# Editing a helical minibinder against a MarR family regulator

The helical surface at this site mixes hydrocarbon side chains with exposed carboxylates. A binder has to cover the former without stranding the latter away from water or a polar partner. The target is a DNA-binding MarR family transcriptional regulator from Microbacteriaceae, and the binder is a 63-residue minibinder that contacts it with two helices.

Target sequence: MRQQRFERHLARTLDVDAAGLEAMDHLITHGRSTPTELARRLEISTAAMTLVLNRLESAGHVTRERHPSDGRKLVVTAAERSSDRAYDLVLPLIEGIEDVVADMDDSERATVQAFLDRLIGIYDDAMD

Starting binder: MSERAKRNMILNLKDEAKFLRAIIKAYDAKKAGDKDDIKEAKENLRKAWFKFSLSYHQFRKSL

In silico complex, binder last:
């Protein structure tokens, strides 16, 4: 019941398009970035990136702050509060999966990890 | 299913695999006992879950 309520809240909060998803992936993976660097990474104009960032900020996914040493620059950061809350709500699920992993020996965990690495590669190739 | 939905589905499948891999890495770090490695692995797991949540939502929205 509370998980369904969170899912509805998360769905409203996470209303992102493809460009927004790519921007969030970069920010989560590589840390805070300038709008110019994000635009370059996503291969879109800085004007288009500004529109994407406006939407992400309005939805609560990012914050934009002035750079401490150059007040003309903005630094974009993924919103930490949303990430922490999402994690806490699914912690029992994560613990259940961890129990399954704990029943594996080292060889079994290595085999599953190798399978997952290969699977990720297949998904990457399918998206190219 | 639209091409956008198909791409979002594959991205979500990849993010699930990355999330599952992060769980195994966090377990291995706990077993090895290095405090800094455990902290890093837990942070990576939290990030992997959040990324998976984002792509899941995007896929559902594209249906």
């Amino acid at each position: 019941m509370r998980q369904q309520r969170f899912e509805r809240h998360l769905a409203r909060t996470l209303d992102v398009d493809a460009a927004g998803l790519e921007a969030m992936d970069h920010l989560i993976t590589h840390g805070r970035s300038t709008p110019t660097e994000l635009a370059r990474r996503l291969e879109i104009s800085t004007a288009a990136m500004t529109l994407v960032l406006n939407r992400l900020e309005s939805a609560g996914h990012v914050t934009r702050e002035r750079h401490p040493s150059d007040g003309r620059k903005l630094v974009v950061t993924a919103a930490e509060r949303s990430s922490d809350r999402a994690y806490d709500l699914v912690l029992p699920l994560i613990e259940g999966i961890e129990d399954v992993v704990a029943d594996m020996d080292d060889s079994e965990r290595a085999t599953v990890q190798a399978f997952l690495d290969r699977l990720i590669g297949i998904y990457d190739d399918a998206m190219d | 299913m639209s091409e956008r939905a198909k791409r979002n589905m594959i991205l979500n499948l990849k993010d699930e695999a990355k999330f599952l891999r992060a769980i195994i890495k966090a377990y291995d770090a706990k077993k090895a006992g290095d405090k800094d490695d455990i902290k890093e692995a837990k942070e990576n797991l939290r990030k992997a879950w959040f990324k998976f949540s984002l792509s899941y939502h995007q896929f559902r929205k594209s249906l």

Every structure and binding verdict here comes from computation, not experiment. Each round edits the current lead, initially the starting binder, and is compared with it.

## Round 1: F19L/R21K/L54I

F19L/R21K/L54I is likely a wash for predicted binding. On helix 1, the smaller L19 only grazes target I94, while K21 preserves the salt bridge to target D117. On helix 2, I54 trades target L14 and M24 for L21 and D25. The lead is unchanged.

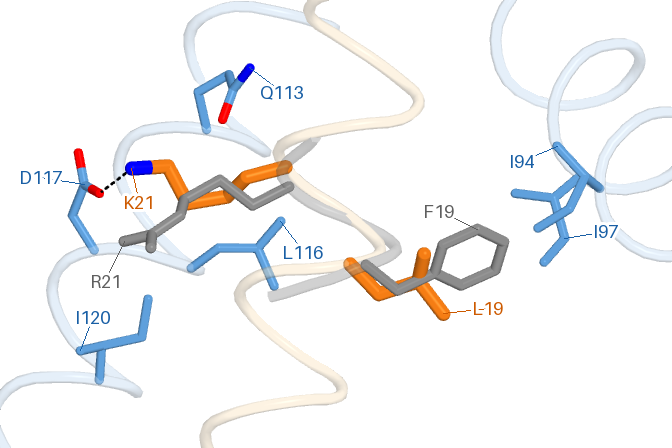
R21K and F19L near target D117 and I94, with old side chains gray, new ones orange and target residues blue. These views use one predicted model apiece and draw its polar contacts as dashes; a bond that most other predictions lack is treated as absent in the text.

## Round 2: K14D/D28E/K61N

Modelled with the target, K14D/D28E/K61N seems no different as a binder. Salt bridges to target D124, R109 and D15 all disappear, and binder D14 puts a like charge beside target D124. These exposed ion pairs may contribute little, since water competes for them.

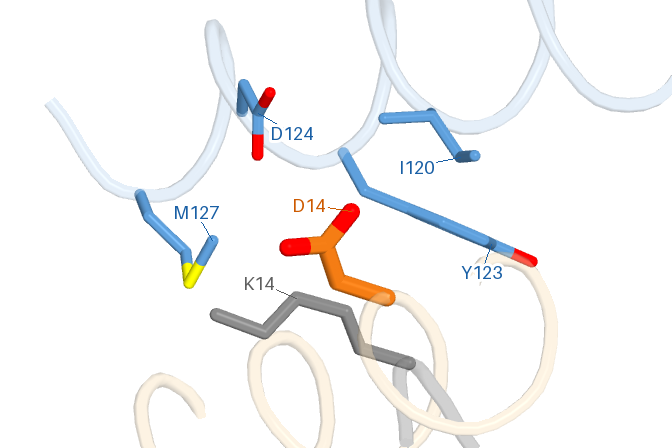
K14D beside target Y123, D124 and M127.

## Round 3: R4K

Consider R4K, which is predicted to leave binding alone. Neither residue makes lasting target contact from the start of helix 1, and the charge is conserved.

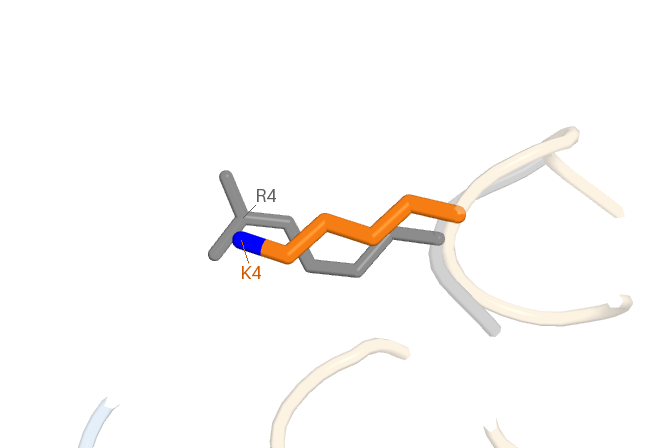
R4K, with no target residue near enough to draw.

## Round 4: R7K/I24L/R46H

R7K/I24L/R46H is computed to bind about as strongly as the current lead. K7 loses the hydrogen bond to the target M127 backbone, while L24 still rests against target V101, R109 and V112. H46 replaces salt bridges to target E80 and D84 with a hydrogen bond to D84 and stays against target Y87.

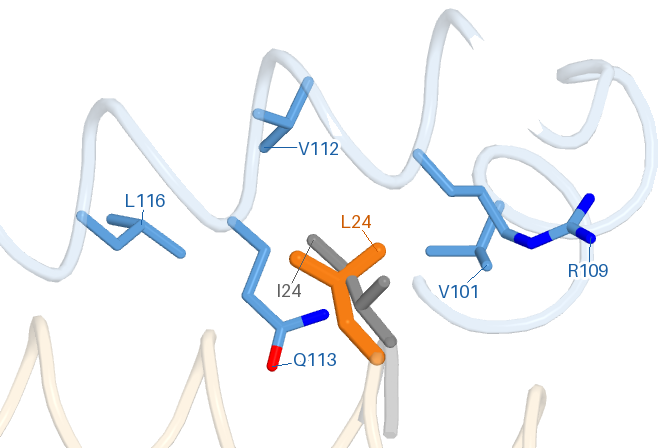
I24L among target V101, R109, V112 and Q113.

## Round 5: F50Q/S55F/K61R

F50Q/S55F/K61R likely makes no difference to predicted binding. On helix 2, Q50 hydrogen-bonds to target S83 and reaches I28, perhaps offsetting the lost ring. F55 hardly meets target L21, and R61 gives up the salt bridge to target D15.

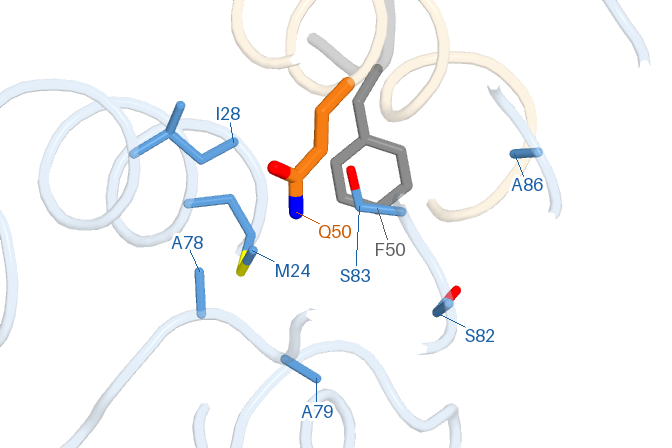
F50Q near target I28, S82 and S83.

## Round 6: I24Y

In the modelled complex, I24Y appears to bind much as the lead does. The ring extends its contacts to target M104, Q113 and L116, but binder D28 loses its salt bridge to target R109. The site seems to accept bulk without rewarding it.

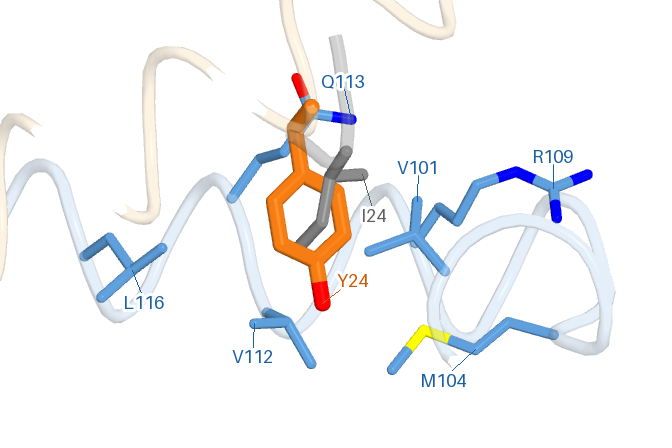
I24Y among target V101, M104, V112 and L116.

## Round 7: K14Q/R21Y/K25I

Next comes K14Q/R21Y/K25I, expected to leave binding level. Q14 hydrogen-bonds to target D124 in place of a salt bridge. Y21 drops the ion pair with target D117 but lies against Q113 and L116, and I25 only brushes target Q113. Again, these helix 1 charges look replaceable.

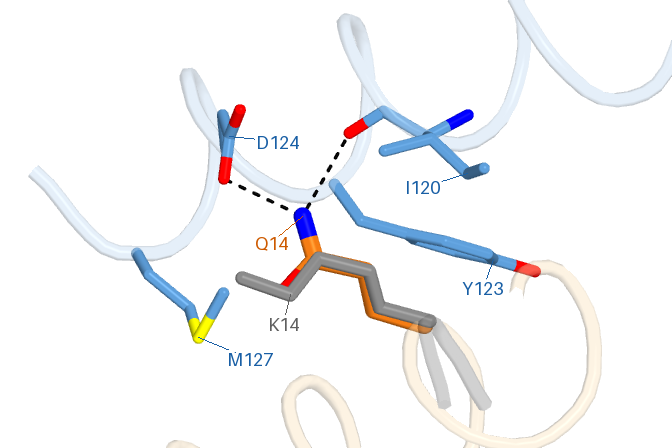
K14Q beside target I120, Y123 and D124.

## Round 8: W49F

Computed binding for W49F matches the current lead. Phenylalanine cannot donate the indole's hydrogen bond to the target A86 backbone, but it still covers target A86, Y87 and V90. That packing appears sufficient here.

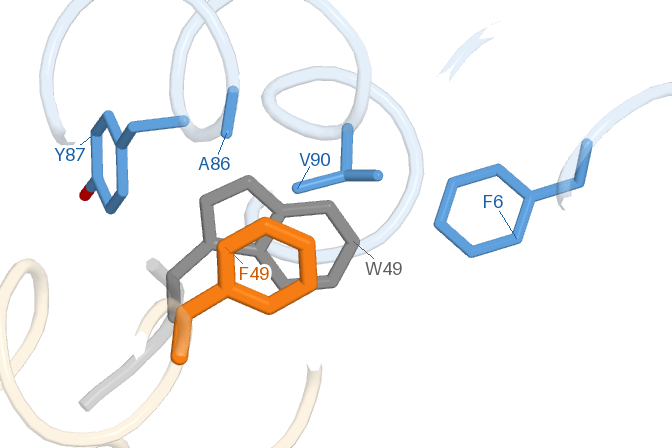
W49F against target A86, Y87 and V90.

## Round 9: K51L

K51L is likely an improvement in predicted binding. The helix 2 lysine pairs with target D25, whereas leucine packs against target M24, D25 and I28. Covering this largely nonpolar patch plausibly outweighs the lost salt bridge. K51L becomes the current lead.

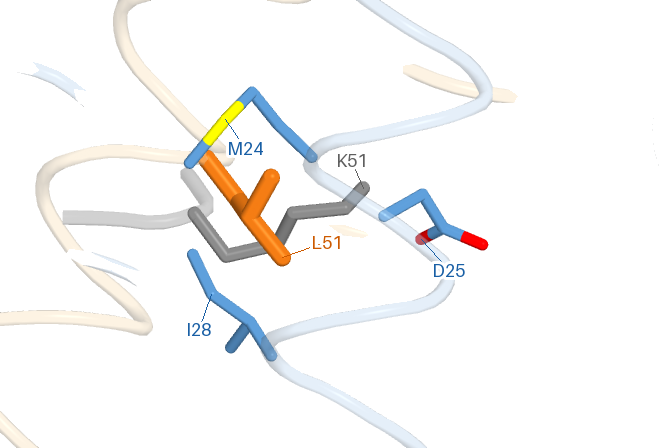
K51L against target M24, D25 and I28.

## Round 10: K14Y/R46K/F50R

The modelled K14Y/R46K/F50R variant is seemingly a far weaker binder. Y14 keeps lysine's target neighbours and hydrogen-bonds to D124, while K46 retains only target Y87. R50 gains backbone hydrogen bonds to target H61 and A79 but leaves target L14 and M24. Placing a charge in this greasy patch may be costly, though no edit is isolated. The K51L lead stays.

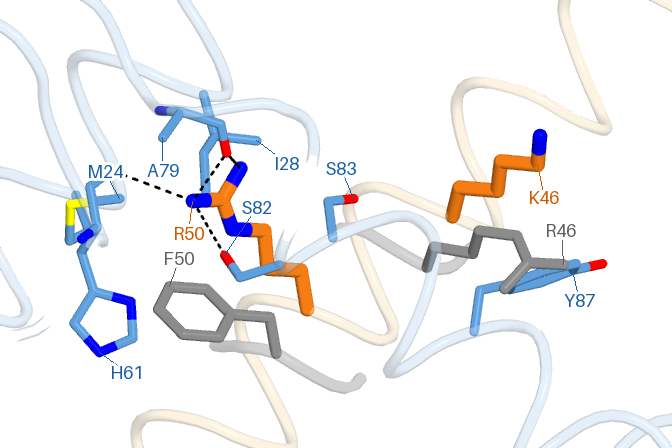
F50R and R46K near target M24, I28, H61 and Y87.

## Round 11: D15Y/D28L/L54F

Consider D15Y/D28L/L54F, which is predicted to improve binding. Binder D15 sits near the like charge of target D25; tyrosine instead hydrogen-bonds to it and packs against target L21. L28 gives up polar bonds to target R109 and Q113. F54 keeps target L21 and M24, exchanging L14 and V16 for H61.

Elsewhere, binder R4 and N8 engage target D17, and binder R7 pairs with target D15. Relieved repulsion and aromatic packing are both plausible causes, but the credit cannot be divided. All three edits join K51L in the current lead.

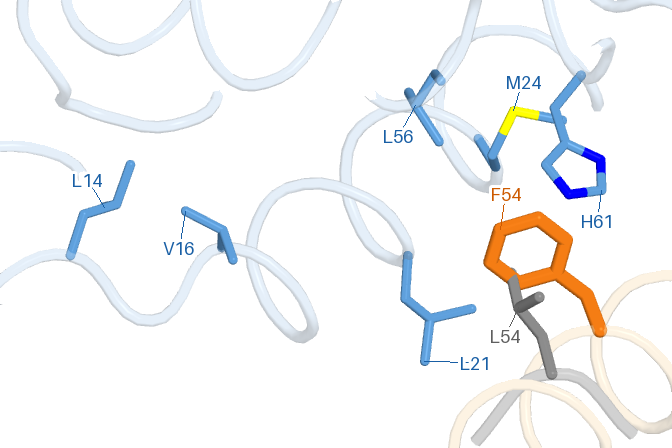
L54F near target L21, M24 and H61.

## Round 12: K30N

K30N is computed to bind about as well as the current lead. Asparagine, late in helix 1, loses the salt bridge to target E98 and finds no replacement, suggesting that this pair is dispensable.

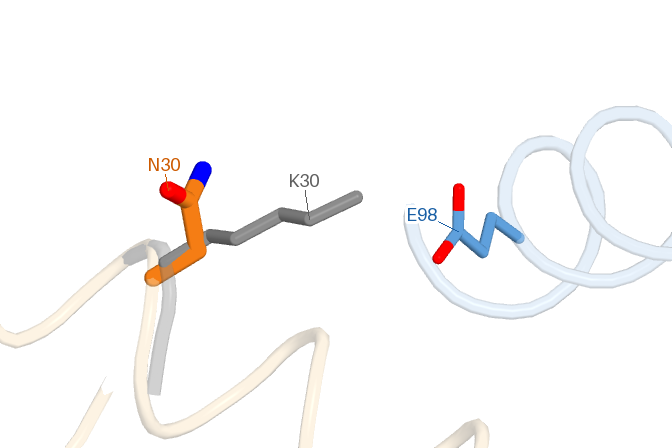
K30N near target E98.

## Round 13: R4K/E43K/W49F

R4K/E43K/W49F is likely a setback for predicted binding. K4 keeps the salt bridge to target D17 but approaches the positive target R55. Position 43 has no stable contact before or after, and F49 still covers target Y87 and V90. R4K and W49F are each neutral in the starting binder, so the charge reversal at 43 or the changed context could be responsible. None is kept.

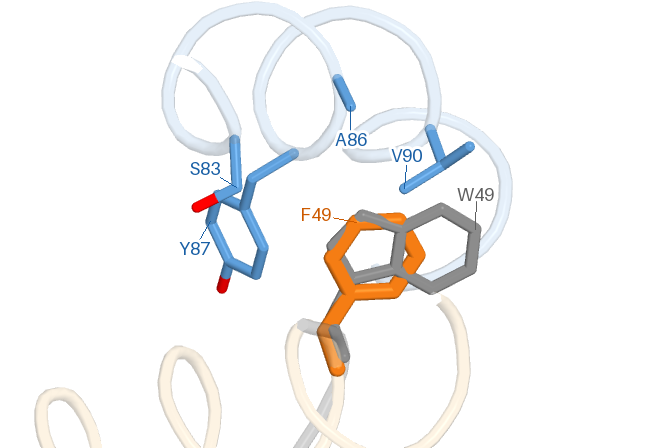
W49F beside target A86, Y87 and V90.

## Round 14: L11I

Modelled in complex, L11I looks like a weaker binder. Both helix 1 side chains touch target A18, L21 and M127, so their contacts do not explain the drop. Binder R7 loses its packing against M127, and isoleucine's beta branch may fit less comfortably. Leucine stays.

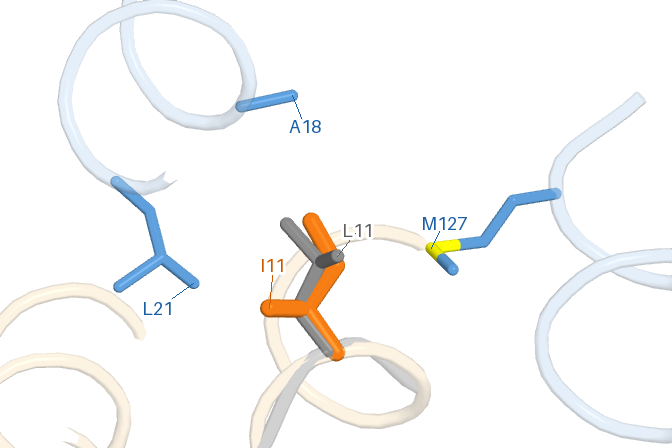
L11I among target A18, L21 and M127.

## Round 15: L51K

Take L51K, which is predicted to worsen binding sharply. Packing against target M24, D25 and I28 vanishes, and lysine merely skims target L21 without regaining its old salt bridge. The reversal supports a preference for hydrocarbon here, and L51 stays.

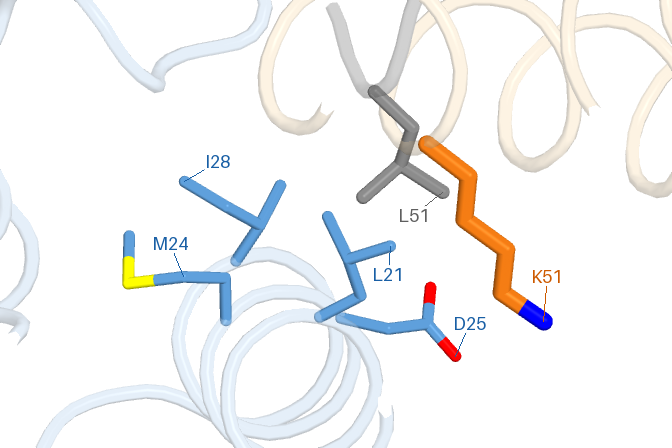
L51K near target L21, M24, D25 and I28.

## Round 16: I23V

For I23V, computed binding is on a par with the current lead. The shorter helix 1 side chain loses target I94 but keeps I97 and E98. Binder L20 also picks up target I97, which may compensate.

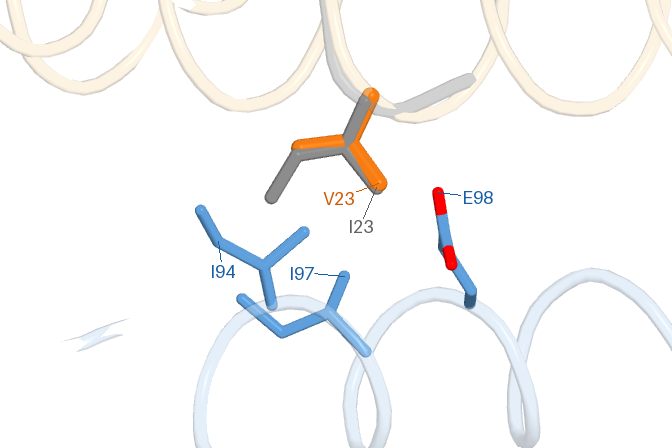
I23V beside target I94, I97 and E98.

## Round 17: K31F

K31F is likely neutral for predicted binding. Lysine, at the far end of helix 1, pairs with target D106 but lies near the like charge of R109. Phenylalanine settles against neither, so the lost attraction and repulsion may cancel.

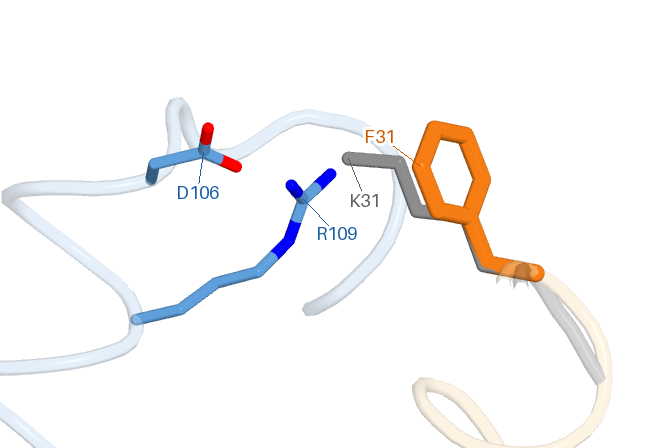
K31F near target D106 and R109.

## The final design: D15Y/D28L/K51L/L54F

The best design is the round 11 lead. It is predicted to bind far better than the starting binder, with a confidently modelled interface.

Final binder: MSERAKRNMILNLKYEAKFLRAIIKAYLAKKAGDKDDIKEAKENLRKAWFLFSFSYHQFRKSL

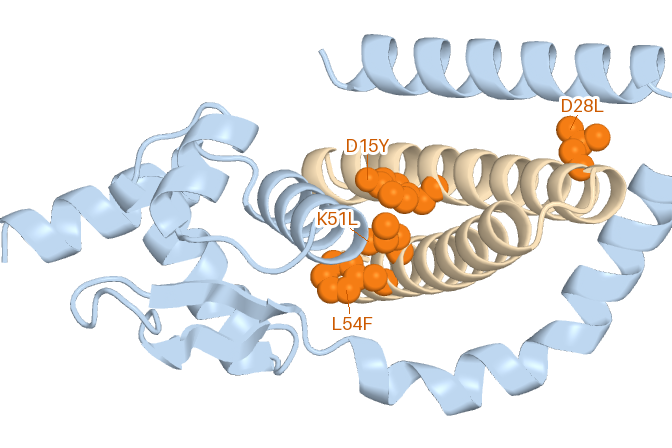
The final complex, with the target pale blue, the binder pale orange and the edited side chains as orange spheres.

## What this target wants

The predictions favor nonpolar coverage of target L21, M24 and I28. Leucine at binder position 51 has the clearest support, flanked by F50 and F54. Binder Y15 supplies both a ring for target L21 and a hydrogen bond for D25, although its benefit is seen only together with L28 and F54. At binder position 11, leucine is favored over isoleucine.

The remaining packing appears more forgiving. Binder W49 provides an aromatic face for target Y87 and V90, while binder I23, I24 and Y27 line the stretch from target I94 to Q113. Binder I10, L13 and A17 cover target I120 and Y123. Salt bridges from binder positions 14, 21, 30 and 31 look optional.

The predictions argue most strongly against lysine at binder position 51. More tentatively, they disfavor arginine at 50, lysine at 43 and a carboxylate at 15 facing target D25, each of which is assessed only alongside other edits.